# Designing a Minibinder against Bacterial Shikimate Kinase

Target, bacterial shikimate kinase: MHIVLGAPGPGKSTVIALVASQLPQWVVLDWDALMKPAGLLAGADIPSTPSTWTTYAALVRTMVESVGPDRVVLFGVQTPDEMVDWPEATWTLLDCADDERQRRLEKRGEHAPGIVEAIEDAATYRRLGIFTIDGTTLTPAQVARNVIERVQSLG

Starting binder, 91 residues: SEEKEREFEEKAEKFQKAAAELFLFLFSISSDDDDDDDDKARKARELAKKKEEVRKKAKEVIDLAIASGMSLNVLFQYLYDLFQLARRRRQ

This is the structural model for those sequences.
Amino acid sequence: MHIVLGAPGPGKSTVIALVASQLPQWVVLDWDALMKPAGLLAGADIPSTPSTWTTYAALVRTMVESVGPDRVVLFGVQTPDEMVDWPEATWTLLDCADDERQRRLEKRGEHAPGIVEAIEDAATYRRLGIFTIDGTTLTPAQVARNVIERVQSLG
Amino acid sequence: SEEKEREFEEKAEKFQKAAAELFLFLFSISSDDDDDDDDKARKARELAKKKEEVRKKAKEVIDLAIASGMSLNVLFQYLYDLFQLARRRRQ
């Protein structure tokens, strides 16, 4: 499977949609995509309810395994250490410079504590030493093209 | 063809229902630290059955999508929409 790791940033949903439209033989998943419908079934708001997170992760993992991990691209915020028992994955980090990340998040109305957390997460991810796409000067379409090229080059 | 599209929708609904049943089961057992060994074994067997059912339904839908030249991403968008609608229509 392919995992695309990225700290919170604008344009992620646009990148996911573009990648999905151009990889019709792949199932392109967002980690968060099932949280709302699963939360309605469970009677809980999953993002704000930490006691549901292990169960939600088990749901997402079962979907990946059932679909076939060799045809999955998963976008998320989970690190390799958090996914030890998952199918073997090729990792890509979507990154951008901290001042550009801050500027984009401010433009979208994000508040200072959330921006600080996103920058700290990005710094943590840079230390993982995984293949990185630097999106500092890229549009969402250009980011998507880089992701598609990586997925297609590795099969 | 319209017949292939109807068959896809039927299989996608079965996959979605199996996934919803799995999630509800996982959620129902997530808090039971007090279970004895027989209860844990029974829940593990039932969990394995539900996972296998999801796997079988996923294979059926994916095989049909491939045979029909469909994008596999329609599977998740379709299931996401049905998953929301199915909760309202289970009554």

The site was a largely helical, hydrophobic surface of the target, running from Ala33 to Ile46 and from Thr52 to Val67. Beside it lay a loop, Leu23 to Trp26, and a strand, Val27 to Leu29. The binder's first and third helices made most of the starting contacts, with a few more from the second helix and the loop after it.

Every structure and binding outcome described here came from computational prediction, not measurement. Each design added one mutation to the incumbent, the best binder up to that point.

## Design 1: F23R

F23R seemed to diminish predicted affinity severely. Phe23, in the binder's first helix, had rested on target Ala38, Ala42 and Leu59, whereas the arginine variant could not be placed reliably on the target. Burying a charge among these nonpolar side chains was probably too costly.

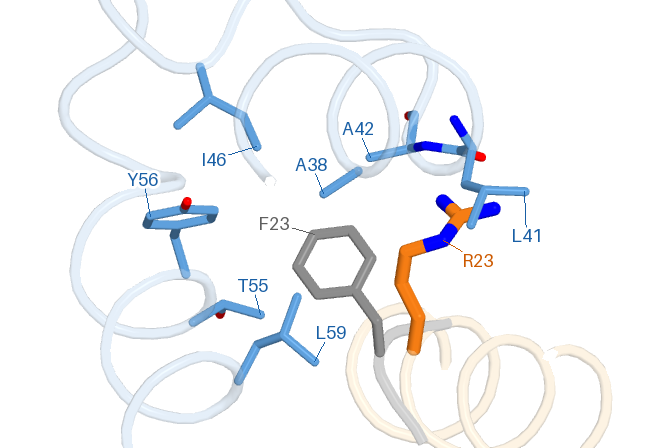
F23R laid onto the earlier pose near target Ala38, Ala42 and Leu59, with the old side chain gray, the new one orange and target residues blue. In every panel, a dashed line is a polar contact in that particular model; a bond that most other predictions lack is treated as absent in the text.

## Design 2: Y80F

Mutant Y80F preserved the predicted binding. In the binder's third helix, Tyr80 had contacted target Ala33 and Pro37, and phenylalanine kept only Ala33. The hydroxyl apparently contributed little, and the incumbent stayed.

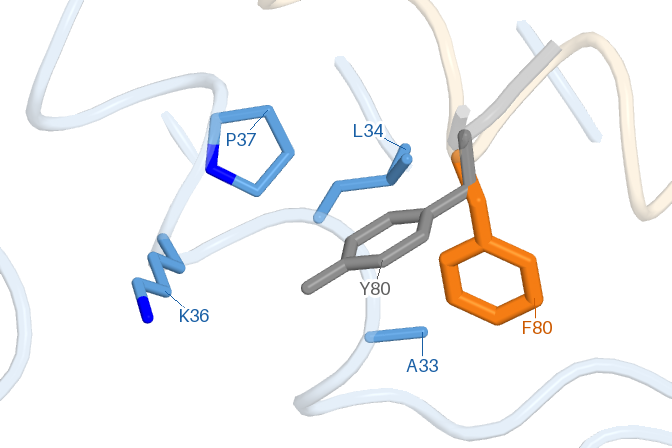
Y80F beside target Ala33, Leu34, Lys36 and Pro37.

## Design 3: S30I

Computational scoring placed S30I level with the incumbent. Ser30, in the first helix, had only grazed target Thr55, while isoleucine lay against both Thr52 and Thr55. Binder Leu26 gained target Leu59, but binder Ala19 lost target Met63. These shifts may have cancelled out, and the mutation was not kept.

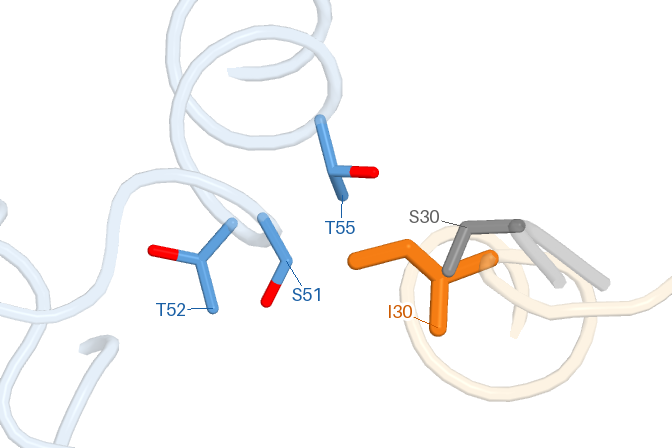
S30I near target Ser51, Thr52 and Thr55.

## Design 4: A19L

In the A19L variant, predicted recognition of the target improved over the incumbent. Ala19, in the first helix, had contacted target Met63. Leucine reached target Leu59 instead, and binder Phe76 took up Met63. The larger nonpolar side chain likely filled space that alanine had left empty. This design became the incumbent.

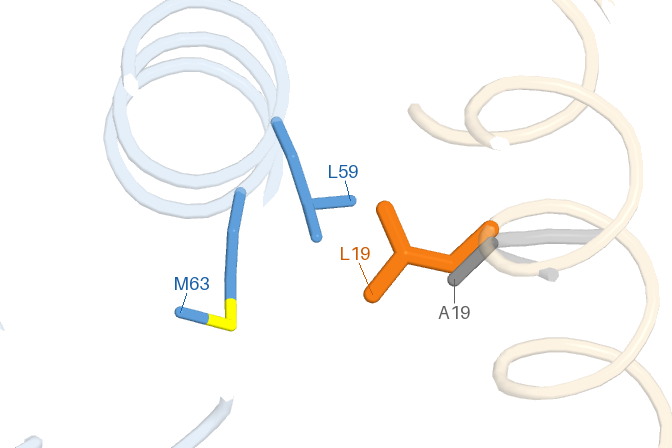
A19L next to target Leu59 and Met63.

## Design 5: F15W

Modeling suggested that, upon F15W, the binder retained its affinity. Phe15, in the first helix, had just brushed target Val67. Tryptophan leaned on that valine and hydrogen-bonded to target Ser66, while binder Asn73 gained a hydrogen bond to the backbone of target Leu23. The added contacts brought no clear benefit, perhaps because new hydrogen bonds partly replace ones already made with water. The incumbent was unchanged.

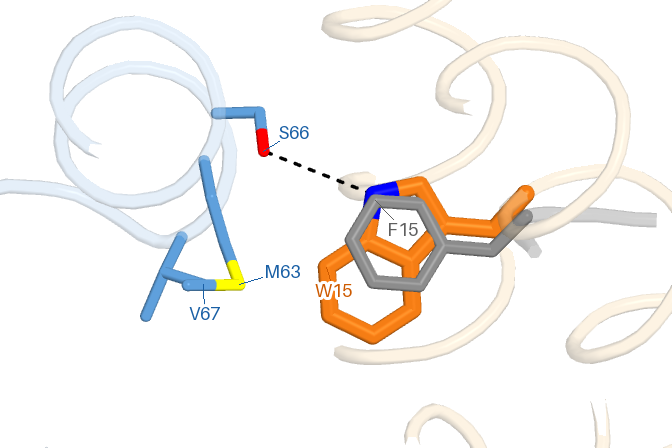
F15W beside target Met63, Ser66 and Val67.

## Design 6: L79Q

With L79Q, binding held steady, per the model. Leu79, in the third helix, had been in marginal contact with target Met63, and glutamine only skimmed Leu34 and Met63. Binder Phe23 also picked up target Leu41. So lightly engaged a position could apparently accept a polar side chain, but the mutation was not carried forward.

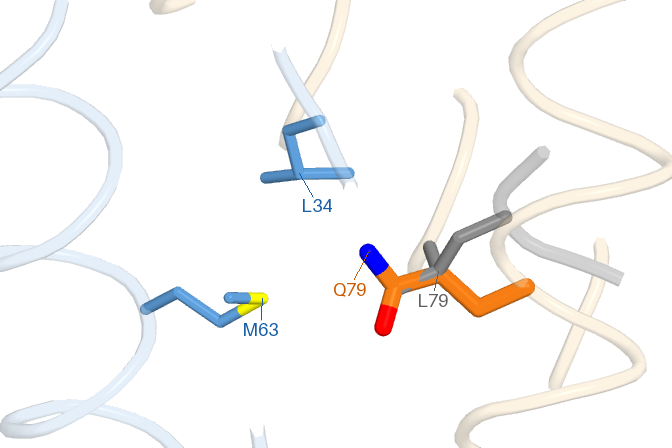
L79Q near target Leu34 and Met63.

## Design 7: R55L

R55L appeared to cut predicted affinity sharply. Arg55, in the second helix, had scarcely reached target Ser66, whereas leucine settled against it, as did binder Phe15. The contacts did not explain the loss. Arginine may have mattered for its charge or for the binder's own fold.

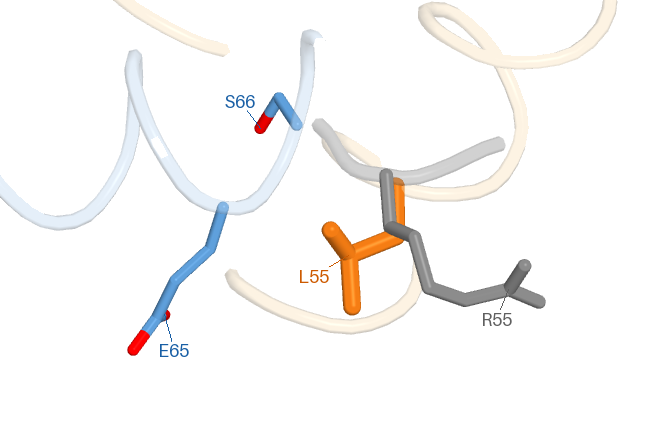
R55L near target Glu65 and Ser66.

## Design 8: L72F

Mutant L72F showed diminished binding in the prediction. Leu72, at the start of the third helix, had made a backbone-to-backbone hydrogen bond with target Pro24 and lain along Gln25, Trp26 and Val27. Phenylalanine kept all of this and added target Arg71, but binder Asn73 lost its hydrogen bond to the backbone of target Ala20. The ring may have nudged its neighbor out of position.

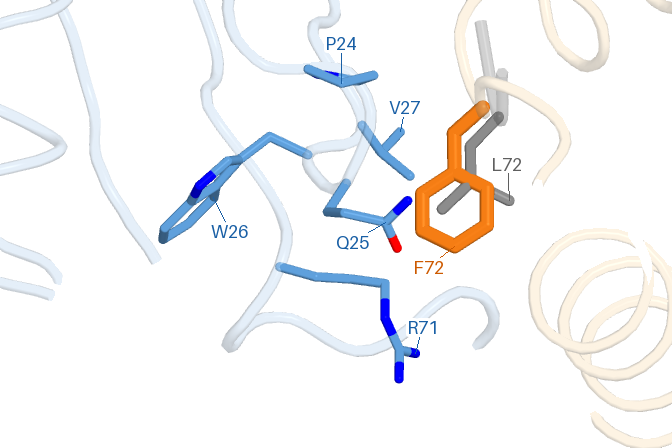
L72F among target Pro24, Gln25, Trp26, Val27 and Arg71.

## Design 9: F23P

Computational scoring placed F23P far below the incumbent. Binder Phe23 had covered target Ala38, Ala42, Thr55 and Leu59, and with proline no dependable binding arrangement emerged. Proline cannot span that patch and, lacking a backbone NH, tends to break helices. Together with F23R, this suggested a need for a large, nonpolar, helix-compatible residue.

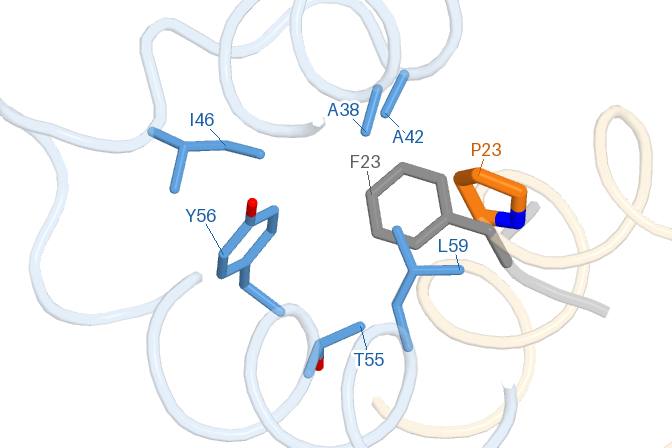
F23P facing target Ala38, Ala42, Thr55 and Leu59.

## Design 10: L72G

In the L72G variant, predicted recognition was much poorer than in the incumbent. Glycine gave up leucine's backbone hydrogen bond to target Pro24 and came only faintly into contact with Pro24, Trp26 and Val27. Binder Asn73 again lost its bond to target Ala20. Binder Phe76 exchanged target Val27 for Ala33, and binder Phe83 gained target Ala38.

Since both a larger and a smaller residue had disturbed Asn73, leucine's size probably helped hold this end of the helix in register.

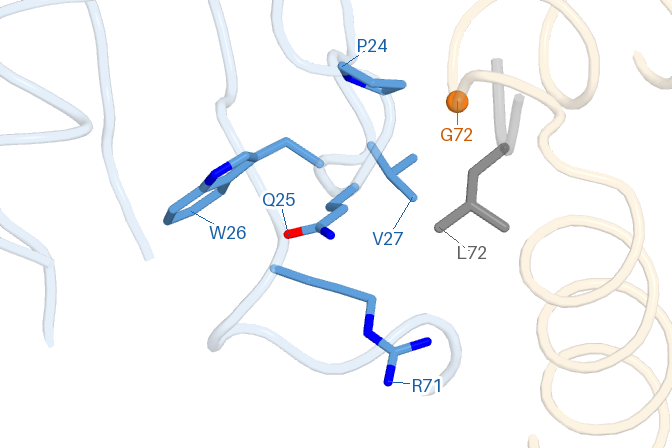
L72G beside target Pro24, Gln25, Trp26 and Val27.

## Design 11: F27A

Modeling suggested that, upon F27A, the binder lost affinity. Phe27, in the first helix, had spanned target Ala42, Thr52 and Thr55, while alanine kept just a slight contact with Thr55. A new contact between binder Arg90 and target Leu41 apparently could not replace the surface buried by the ring.

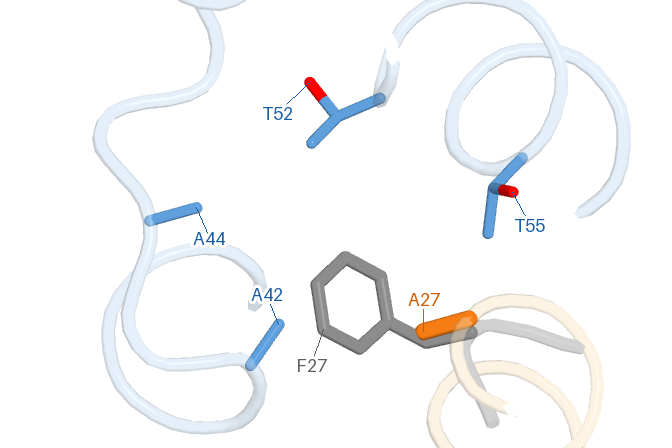
F27A near target Ala42, Ala44, Thr52 and Thr55.

## Design 12: A20F

With A20F, binding dropped, per the model. Binder Ala20, in the first helix, had lightly touched target Leu41, and phenylalanine pressed against both Pro37 and Leu41. More contact did not explain a poorer result, although crowding was possible, since the binder's third helix already used this patch.

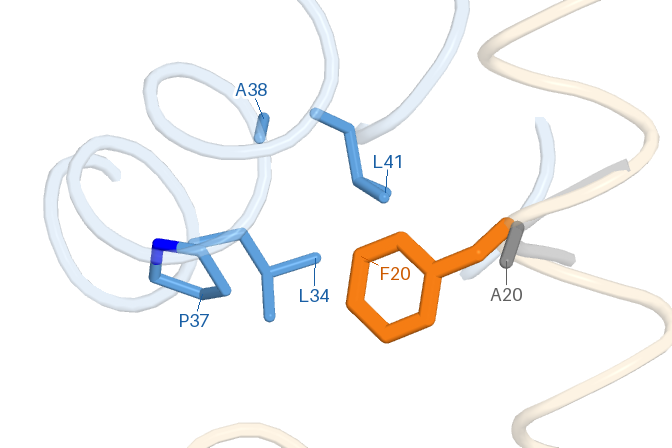
A20F beside target Leu34, Pro37, Ala38 and Leu41.

## Design 13: F27N

F27N seemed to weaken predicted affinity greatly. Where binder Phe27 had rested on target Ala42, Thr52 and Thr55, asparagine left the model unsure how the proteins met at all. Like alanine, it removed the ring. Its polar amide and poorer fit to a helix might explain why it fared worse still.

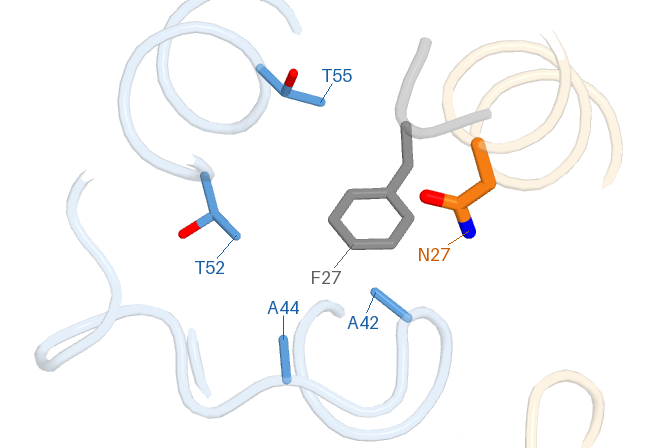
F27N laid onto the earlier pose near target Ala42, Ala44, Thr52 and Thr55.

## Design 14: L19M

Mutant L19M kept the predicted binding about the same. Binder Leu19 had contacted target Leu59, and methionine reached both Leu59 and Met63. Either side chain seemed able to fill the space left by the original alanine. Leucine stayed in the incumbent.

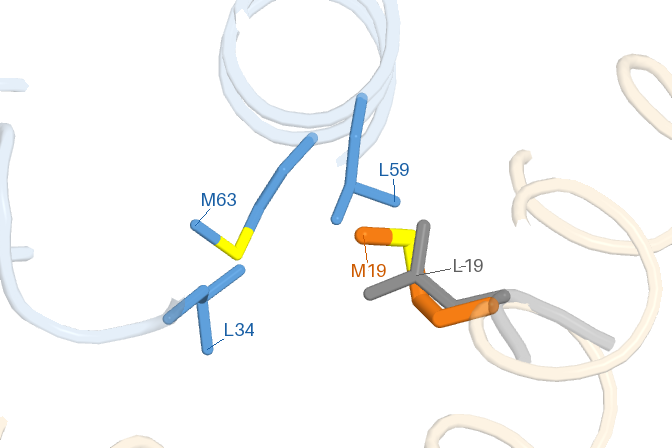
L19M near target Leu34, Leu59 and Met63.

## Design 15: I62L

Computational scoring put I62L on a par with the incumbent. Both isoleucine and leucine at this second-helix position rested on target Val67, and in the variant binder Phe23 added target Leu41. The branching of the side chain appeared to matter little, and Ile62 was retained.

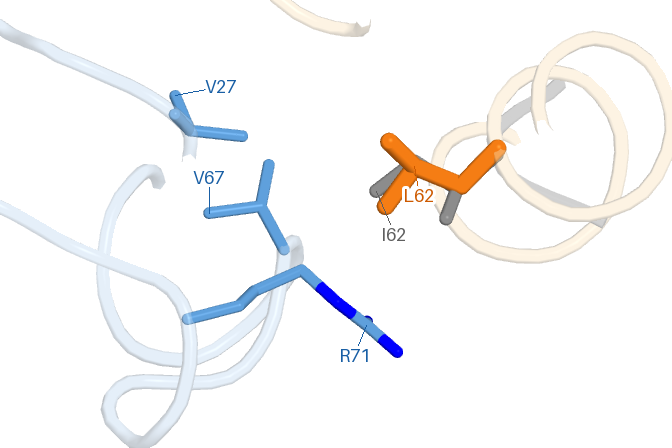
I62L near target Val27, Val67 and Arg71.

## Design 16: R87A

In the R87A variant, predicted recognition was better than in the incumbent. Arg87, in the third helix, had contacted target Leu40, while alanine met both Leu40 and Leu41. The first helix gained contacts too: binder Phe15 with target Val67, Leu24 with Ala42, and Phe27 with Ala44. Removing a long, charged side chain from a nonpolar patch probably let the binder sit closer. The new incumbent carried A19L and R87A.

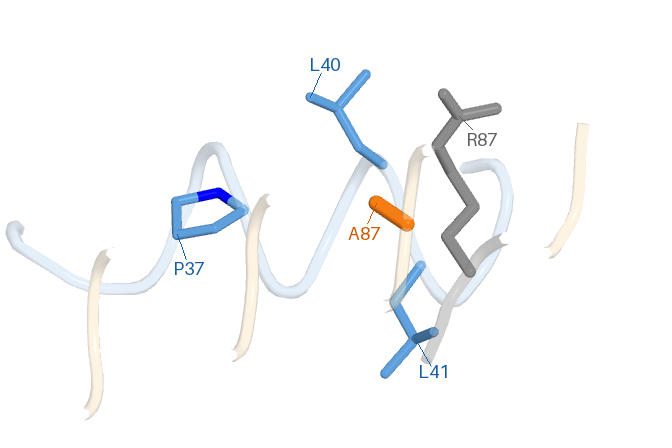
R87A facing target Pro37, Leu40 and Leu41.

## Design 17: A58Y

Modeling suggested that, upon A58Y, the binder lost much of its affinity. Binder Ala58, in the second helix, had sat against target Ser66, and tyrosine extended to Val67 as well. However, the first-helix contacts gained with R87A all disappeared. The bulky ring likely acted as a wedge, propping the surfaces apart.

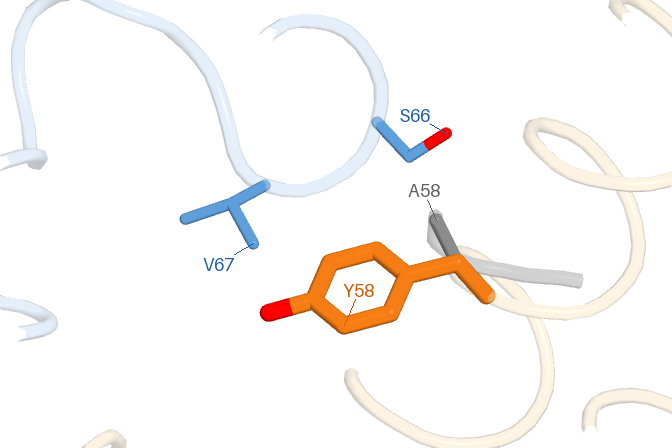
A58Y next to target Ser66 and Val67.

## Design 18: S71N

With S71N, binding rose, per the model. Ser71, in the loop before the third helix, had contacted target Pro24. Asparagine kept that contact and added a hydrogen bond to the backbone of target Ala20. Binder Asn73 gained a bond to the backbone of target Leu23 and a contact with Val28, while binder Tyr80 shifted from target Pro37 to Leu34. Binder Phe15 lost target Val67, and binder Leu72 lost target Trp26.

The longer amide side chain probably reached a backbone partner that serine could not. S71N joined the incumbent.

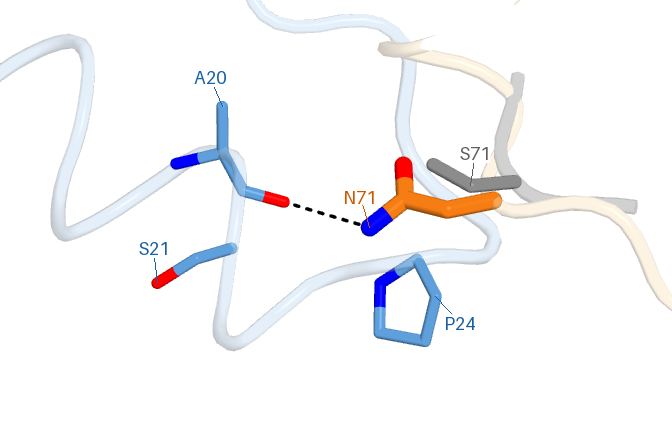
S71N near target Ala20, Ser21 and Pro24.

## The resulting binder

The best design combined A19L, S71N and R87A. Its predicted binding was far better than that of the starting design, and its interface was modeled with confidence.

Final sequence: SEEKEREFEEKAEKFQKALAELFLFLFSISSDDDDDDDDKARKARELAKKKEEVRKKAKEVIDLAIASGMNLNVLFQYLYDLFQLAARRRQ

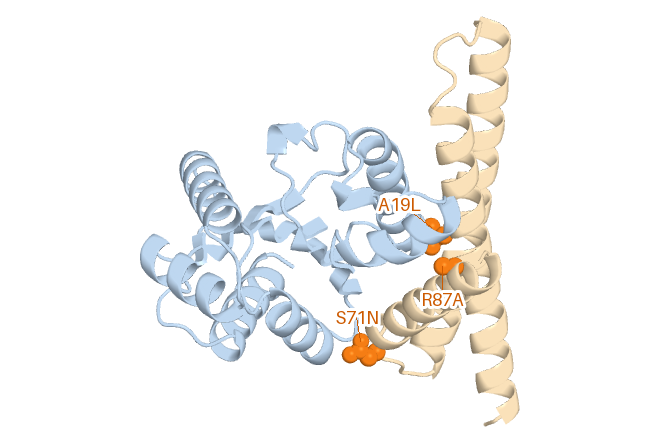
The final complex, with the target pale blue, the binder pale orange and the side chains that differ from the start as orange spheres.

## What the target wanted

The predictions favored large hydrophobic side chains on the binder's first helix: Phe23 over target Ala38, Ala42, Thr55 and Leu59, Phe27 over target Ala42, Ala44, Thr52 and Thr55, and leucine or methionine at position 19 by target Leu59 and Met63. Binder Phe76 and Phe83 also covered nonpolar surface, though neither was varied.

At the target's loop and strand, the predictions favored backbone hydrogen bonding. Binder Asn71 bonded to target Ala20, and binder Asn73, itself never mutated, to Ala20, Leu23, Trp26 and Val28. Between them, leucine suited position 72 better than phenylalanine or glycine.

Small residues were preferred at binder positions 20, 58 and 87, while positions 15, 30, 62, 79 and 80 tolerated the substitutions tried. The changes to avoid, according to the predictions, were charge or proline at 23, a small or polar residue at 27, aromatic bulk at 20, 58 or 72, glycine at 72, and leucine in place of Arg55.